Designing a small binder for a Bacillus NUMOD4 protein

A tyrosine sits beside a proline in a loop of our target, a NUMOD4 domain-containing protein from the Bacillus cereus group. The neighboring strands add a histidine, an arginine, an asparagine and some hydrophobic side chains, making a mixed surface for a 94-residue minibinder to cover.

The target sequence is: MNEIWRDIESYEGYYQISNDRKVRSLDRKDKNGRNLKGKIKTLHDSPYSFEIVRLCKDGEAKNHKVADLFKKAFPNLPYPKHNI

The starting binder is: LKKKPSLLVMPEYGEDGNLYPIFVDENLNDYSIKLADLRAKAEEAKRKGKSSAKLRLKGGDKSLDVEMSLKDAERVIRAAKEDGSVAVEVEQLN

Predicted structure:
């Protein structure tokens, strides 16, 4: 299966999520005009049985449930689970 | 009724250049404290022979007052230096 990346709602141009439940930042400029290289974001296992990712846009960082981002980007796909 | 929330802790550099452990609750609210302040509170508690430290974690206009074991404080400090995350259980005081 080919990997598909879609924009994360409200973060178009900044972050994308894949059909394999990966999150990446895109190449962009910071608030000081410096170039930031895109990279894979770390997903954090939480004590609440869901993964969290922290996304930053326009100097504001927010926490998101990865499953919620996935459902919005791929509404017809089941959420990929890794194991027990 | 006492509360003992579990919090996910991850490090973040602030605009002031200081390292902040960010504490995230189950509703995705976050609260922070400077790592240096956390370390200072843990050292003070250790000098007083205590096994836990009281911390004030700031989240916008709110604060979360917690008591955290010194063992967990050291886990947070170590994780922050390694750019990693850790889960801790705290006693909520407010």
């Amino acid at each position: 299966m080919n990997e598909i990346w879609r924009d994360i709602e409200s973060y178009e141009g900044y972050y994308q999520i894949s059909n394999d439940r990966k999150v990446r930042s895109l190449d962009r400029k910071d608030k000081n005009g410096r170039n930031l290289k895109g990279k894979i974001k770390t997903l954090h296992d939480s004590p609440y049985s869901f993964e969290i990712v922290r996304l930053c846009k326009d100097g504001e960082a927010k926490n998101h449930k990865v499953a919620d981002l996935f459902k919005k980007a791929f509404p017809n796909l089941p959420y990929p689970k890794h194991n027990i | 009724l006492k509360k003992k929330p579990s919090l996910l802790v991850m490090p973040e550099y602030g605009e002031d250049g200081n390292l902040y452990p960010i504490f995230v609750d189950e509703n995705l609210n976050d609260y922070s404290i400077k790592l240096a302040d956390l370390r200072a509170k843990a050292e003070e508690a250790k000098r007083k022979g205590k096994s836990s430290a009281k911390l004030r974690l700031k989240g916008g206009d709110k604060s979360l007052d917690v008591e955290m074991s010194l063992k967990d404080a050291e886990r947070v400090i170590r994780a922050a230096k390694e750019d990693g995350s850790v889960a801790v259980e705290v006693e909520q005081l407010n």

Every structure here is computed, and every verdict on binding is read from those models rather than measured.

At the start, the binder's Ser6, Val24 and Glu26 form backbone hydrogen bonds with that tyrosine, the target's Tyr48. Binder Leu8 and Met10 lie against target His44, while binder Glu12 and Asp30 form salt bridges with target Arg54. Each round mutates the best design so far and is compared with it.

The first round makes S6I, which is predicted to weaken binding. Ser6, on the binder's first strand, rests against target Pro47 as well as bonding to Tyr48. With isoleucine, the model cannot place the binder reliably. A bulkier, branched side chain may fit poorly so close to the target's loop, and serine stays.

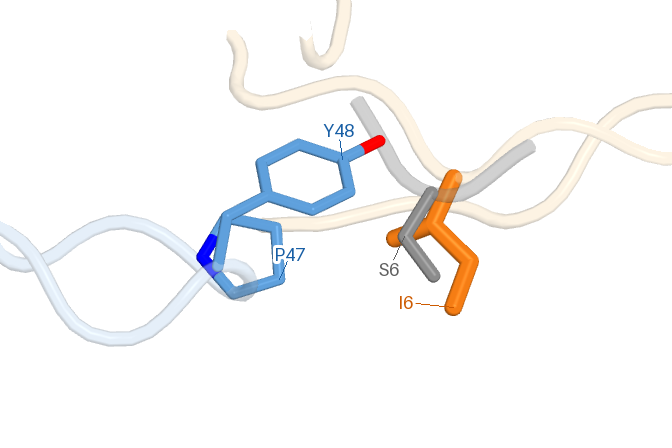
S6I beside target Pro47 and Tyr48, with the old side chain in gray, the new one in orange and target residues in blue. Only one of the repeated predictions is pictured each time, with dashes for its possible hydrogen bonds; a bond that most other predictions lack is treated as absent in the text.

If R78E were made, binding would probably be about the same. This position, on the binder's second helix, has no lasting contact with the target with either charge. Elsewhere, binder Leu8 loses touch with target His44 and Glu26 loses its bond to target Tyr48, at no apparent cost. The mutation is not kept.

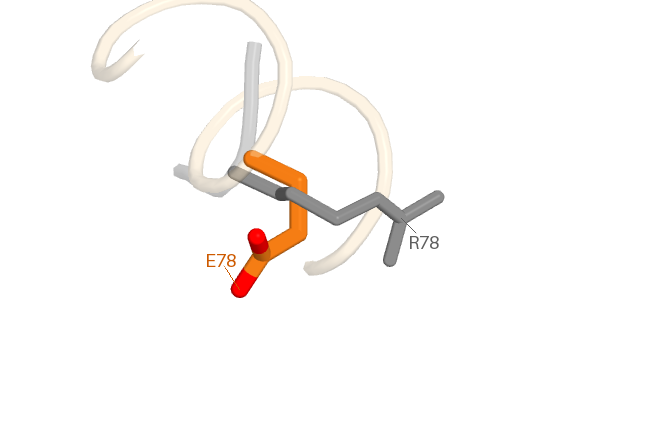
R78E, with no target residue close enough to be drawn.

There is reason to expect that E26K, D30S and L38F together make binding stronger. In a binder loop, Lys26 still leans on target Tyr48, though without the glutamate's backbone bond. On the third strand, Ser30 trades the salt bridge with target Arg54 for hydrogen bonds to both Arg54 and Asn63. Position 38, in the first helix, stays clear of the target. This round cannot divide the credit, and all three mutations go forward.

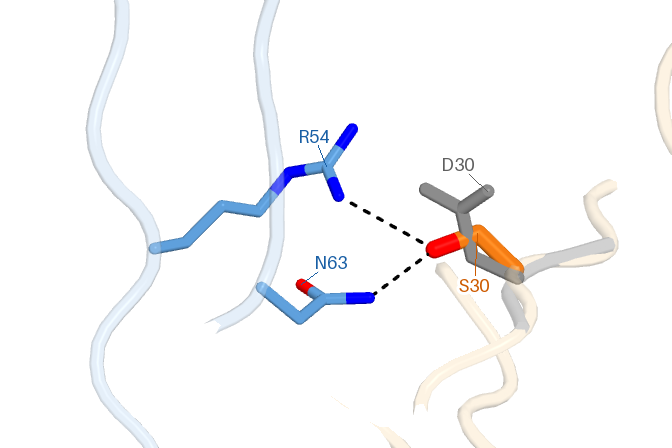
D30S with target Arg54 and Asn63.

Next comes the reversal S30D, which is predicted to weaken binding. Aspartate restores the salt bridge to target Arg54 but gives up the link to Asn63, and binder Met10 loses its contact with Arg54. This isolates a benefit of serine, which stays. A small hydroxyl that reaches both target residues seems to suit this spot better than a complementary charge.

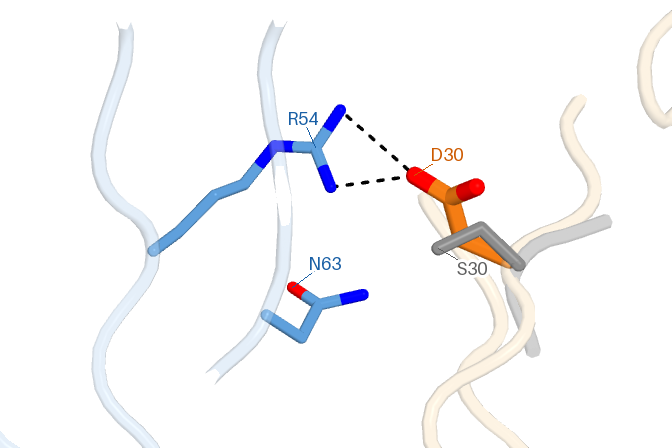
S30D with target Arg54 and Asn63.

With L7V, S30Q and S85Q, binding would probably be badly compromised. Beforehand, binder Leu7 only grazes target Pro47 and Tyr48, Ser30 links Arg54 and Asn63, and Ser85 nestles against target His44 and hydrogen bonds to it. The mutant has no dependable docked position. Glutamine may be too long to stand in for either serine, but no mutation can be blamed individually, and all are dropped.

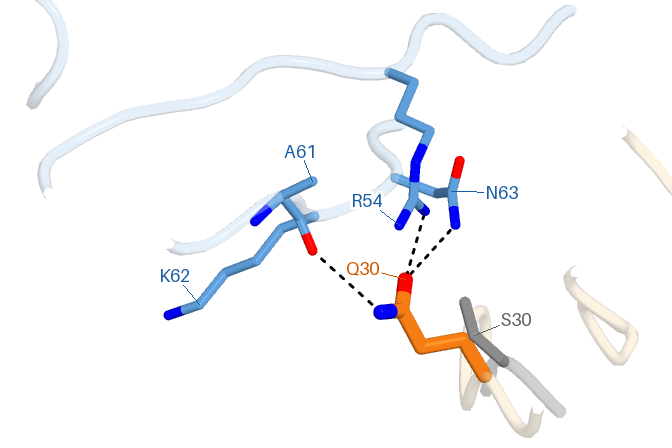
S30Q near target Arg54, Ala61, Lys62 and Asn63.

We can expect M10I to make binding stronger. Both side chains lie against target His44 and Arg54, and after the change binder Ile22 also meets Arg54. Isoleucine branches at its beta carbon, which suits a strand, and it is less flexible than methionine. It plausibly offers a firmer surface for the histidine ring and the arginine's long stem. This becomes the best design so far.

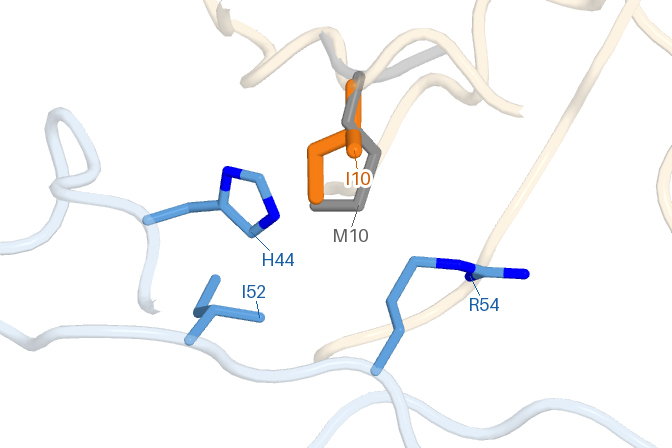
M10I with target His44, Ile52 and Arg54.

The combination of I10L, D25V and K26Y is predicted to weaken binding greatly. Leu10 keeps target His44 but no longer reaches Arg54. Val25 only brushes target Tyr48, as the aspartate did, and Tyr26 adds a backbone bond to it. Meanwhile binder Leu8 loses its own bond to Tyr48, Ile22 leaves Arg54, and Ser85 fits less closely against His44. These scattered losses may outweigh the added bond, and the set is discarded.

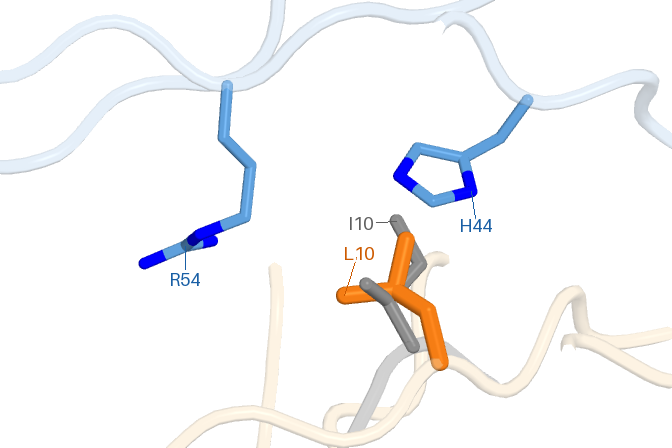
I10L with target His44 and Arg54.

If E12W, D25Y and K26Y were made, binding would probably suffer severely. Aromatic rings replace the binder's Glu12, which pairs with target Arg54, and its Asp25 and Lys26, both near target Tyr48. No trustworthy complex emerges, so the new contacts cannot be read. The missing salt bridge and the extra bulk are both possible causes, and the original residues stay.

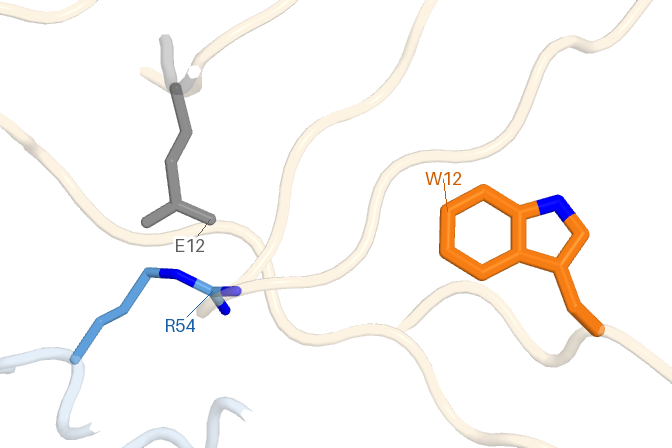
E12W near target Arg54, with the variant laid onto the earlier design's pose.

There is reason to expect that D25R alone makes binding much weaker. Either residue, on the binder's second strand, merely skims target Tyr48. Yet the binder shifts on the target, and its Ser30 loses the hydrogen bond to Arg54. Aspartate may help set the local shape or charge balance, though its direct contacts do not explain so large an effect. Asp25 is retained.

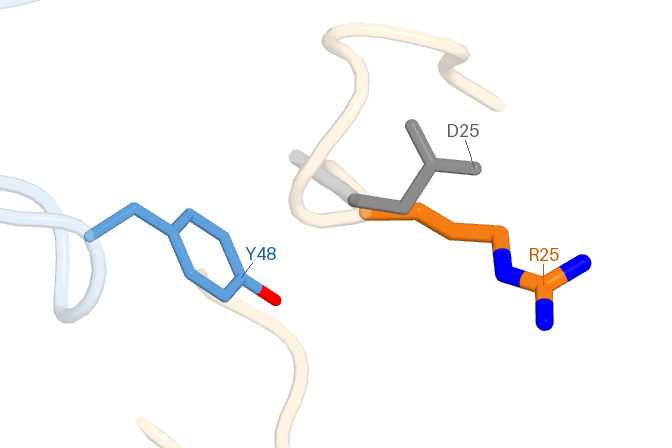
D25R beside target Tyr48.

Together, L8Y, I22V and K26Y are predicted to weaken binding sharply. In the best design so far, Leu8 fits against target Ser46 and Ile52 and makes a backbone bond to Tyr48, while Ile22 touches Arg54 and Lys26 touches Tyr48. The mutant cannot be placed with any certainty. The rings could crowd the target's loop, or valine could fall short of the arginine. None is kept.

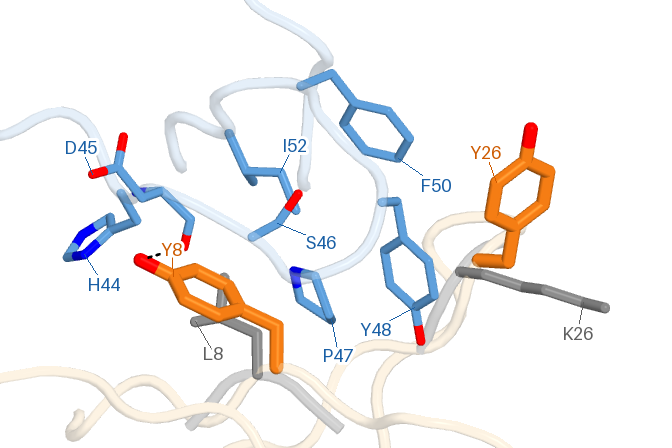
L8Y and K26Y near target His44, Ser46, Pro47, Tyr48, Phe50 and Ile52.

With L1M, S6K and L8F, binding would probably be heavily compromised. The binder's first residue stays off the target, and Lys6 keeps the serine's contacts with target Pro47 and Tyr48. Phe8 spreads across target His44, Ser46, Pro47 and Tyr48 but leaves Ile52. Binder Ile22 also loses Arg54, and Ser85 loses His44 altogether. A broader footprint at one position may come at its neighbors' expense, and the set is dropped.

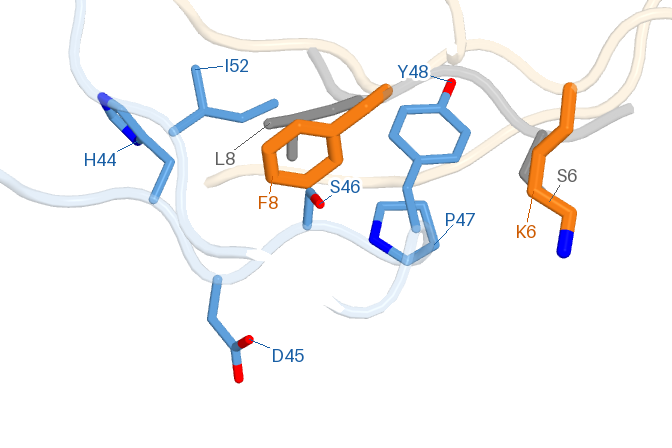
L8F and S6K near target His44, Ser46, Pro47, Tyr48 and Ile52.

We can expect I10K, E12L and L28E to make binding far weaker. Binder Leu28 normally lies among target Phe50, Ile52, Asn63, His64 and Lys65, with a backbone bond to Asn63. Glutamate puts a charge into that partly hydrophobic patch, Lys10 brings a positive charge toward target Arg54, and Leu12 cannot form a salt bridge. Any of these could explain why the model finds no reliable arrangement, and none goes forward.

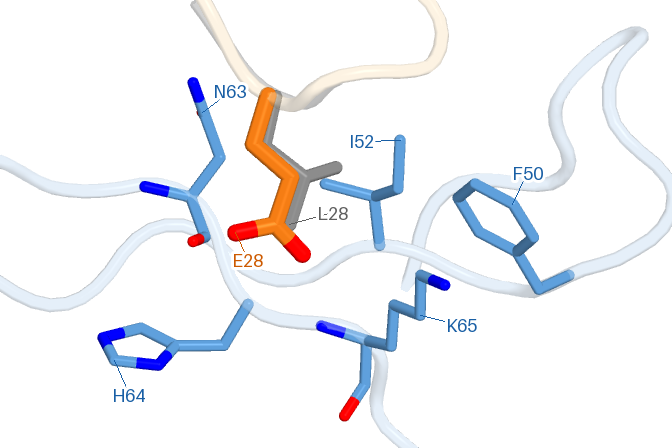
L28E near target Phe50, Ile52, Asn63, His64 and Lys65, with the variant laid onto the earlier design's pose.

On its own, L7F is predicted to weaken binding. Leucine just brushes target Tyr48, and phenylalanine makes only glancing contact with Pro47 and Tyr48. Binder Leu8 gains a contact with target His44 and Lys26 gains a backbone bond to Tyr48, but Ser6 comes away from Pro47. The contacts give no clear reason for the outcome. Leu7 stays.

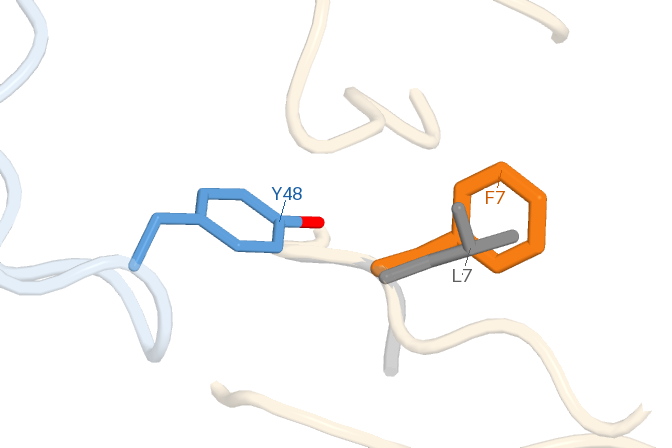
L7F beside target Tyr48.

If L7A, L8Y and L28G were made, binding would probably be much poorer. Alanine shortens a binder residue at the fringe of the interface, tyrosine enlarges the one facing target Ser46 and Ile52, and glycine removes the side chain covering target Phe50 and its neighbors. Glycine also tends to destabilize strands. The modelled placement is too uncertain to tell these effects apart, and all three leucines remain.

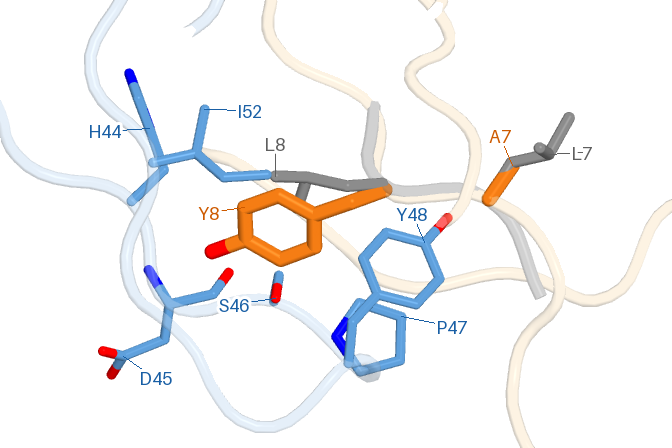
L8Y and L7A near target His44, Ser46, Pro47, Tyr48 and Ile52, with the variant laid onto the earlier design's pose.

There is reason to expect that E12Y makes binding much weaker. Binder Glu12 lies along target Arg54 and pairs with its charge, whereas tyrosine finds no steady partner. Binder Ser85 also loses its hydrogen bond to target His44. Since this mutation comes alone, it suggests that the salt bridge matters here, in keeping with the rounds that included tryptophan or leucine. Glu12 stays.

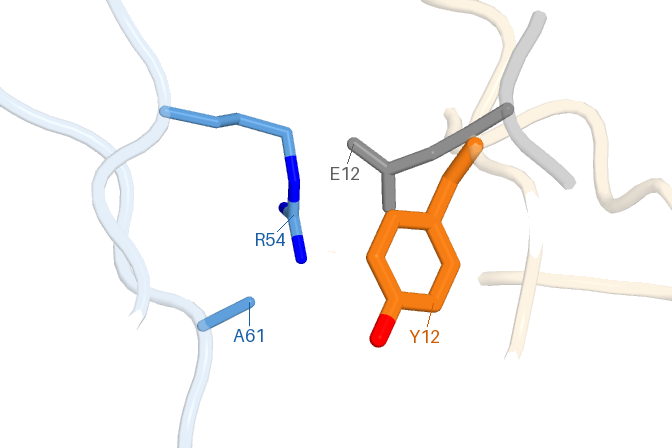
E12Y near target Arg54 and Ala61.

The mutation G84V is predicted to strengthen binding. Neither residue makes lasting contact with the target, so the contacts do not account for the gain. The position lies in a binder loop directly before Ser85, and replacing flexible glycine might steady that serine against target His44. The mutant becomes the best design so far.

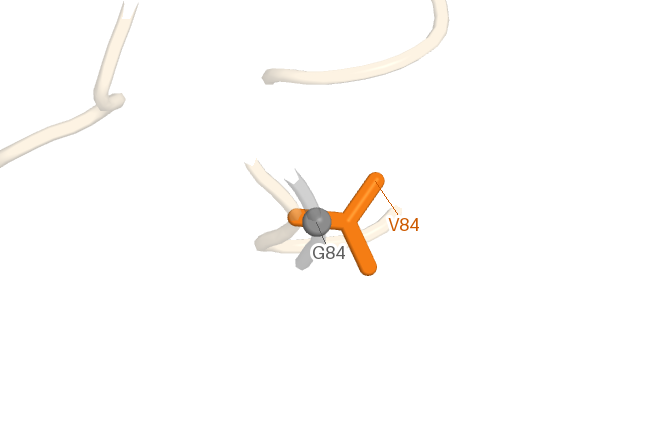
G84V, with no target residue close enough to be drawn.

With I10Y, binding would probably be greatly compromised. Tyrosine keeps the contacts with target His44 and Arg54 and adds a hydrogen bond to Asn63, while binder Leu8 gains His44. However, binder Leu28 loses its backbone bond to Asn63, and Ser85 parts from His44. The large ring appears to disturb its neighbors where compact isoleucine does not, so Ile10 stays.

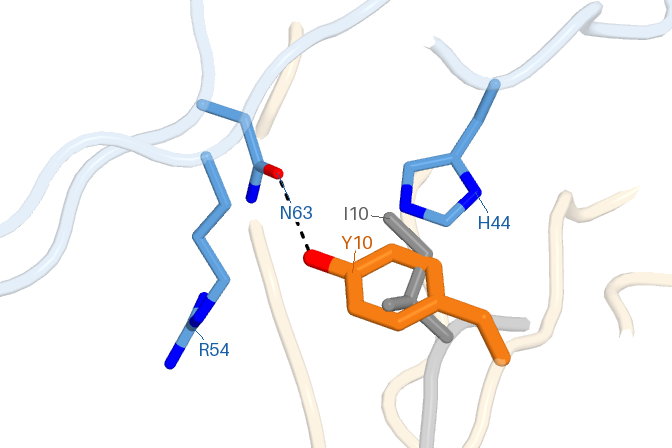
I10Y with target His44, Arg54 and Asn63.

The best design overall carries M10I, E26K, D30S, L38F and G84V. It is predicted to bind far better than the starting design, and its interface is modelled with confidence.

Its sequence is: LKKKPSLLVIPEYGEDGNLYPIFVDKNLNSYSIKLADFRAKAEEAKRKGKSSAKLRLKGGDKSLDVEMSLKDAERVIRAAKEDVSVAVEVEQLN

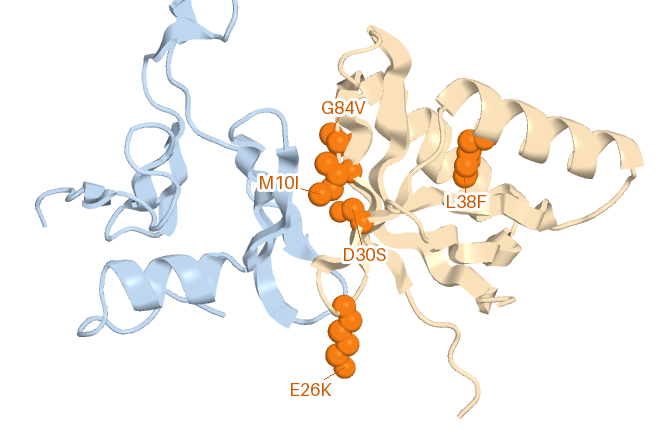
The final complex, with the target in pale blue, the binder in pale orange and the side chains that differ from the start as orange spheres.

Around the target's Pro47 and Tyr48, the predictions favor backbone hydrogen bonds from binder positions 6, 8 and 24, with a small serine at 6 and supporting contacts from Lys26 and Ala87. They favor leucine at 8 against target Ser46 and Ile52, and leucine at 28 across the patch around target Phe50, although both were changed only alongside other mutations.

Around the target's His44, Arg54 and Asn63, the predictions favor a compact, branched isoleucine at binder position 10, an acidic glutamate at 12 and a small, neutral serine at 30. Binder Ile22 supports Arg54 and Ser85 holds His44, with valine preferred to glycine next door at 84.

They argue against aromatic rings at binder positions 7, 10 and 12, isoleucine at 6, arginine at 25 and aspartate at 30. Rings at 8, 25 and 26 are also suspect, though never tested alone. On this surface, the models tend to favor modest side chains that leave their neighbors' contacts intact.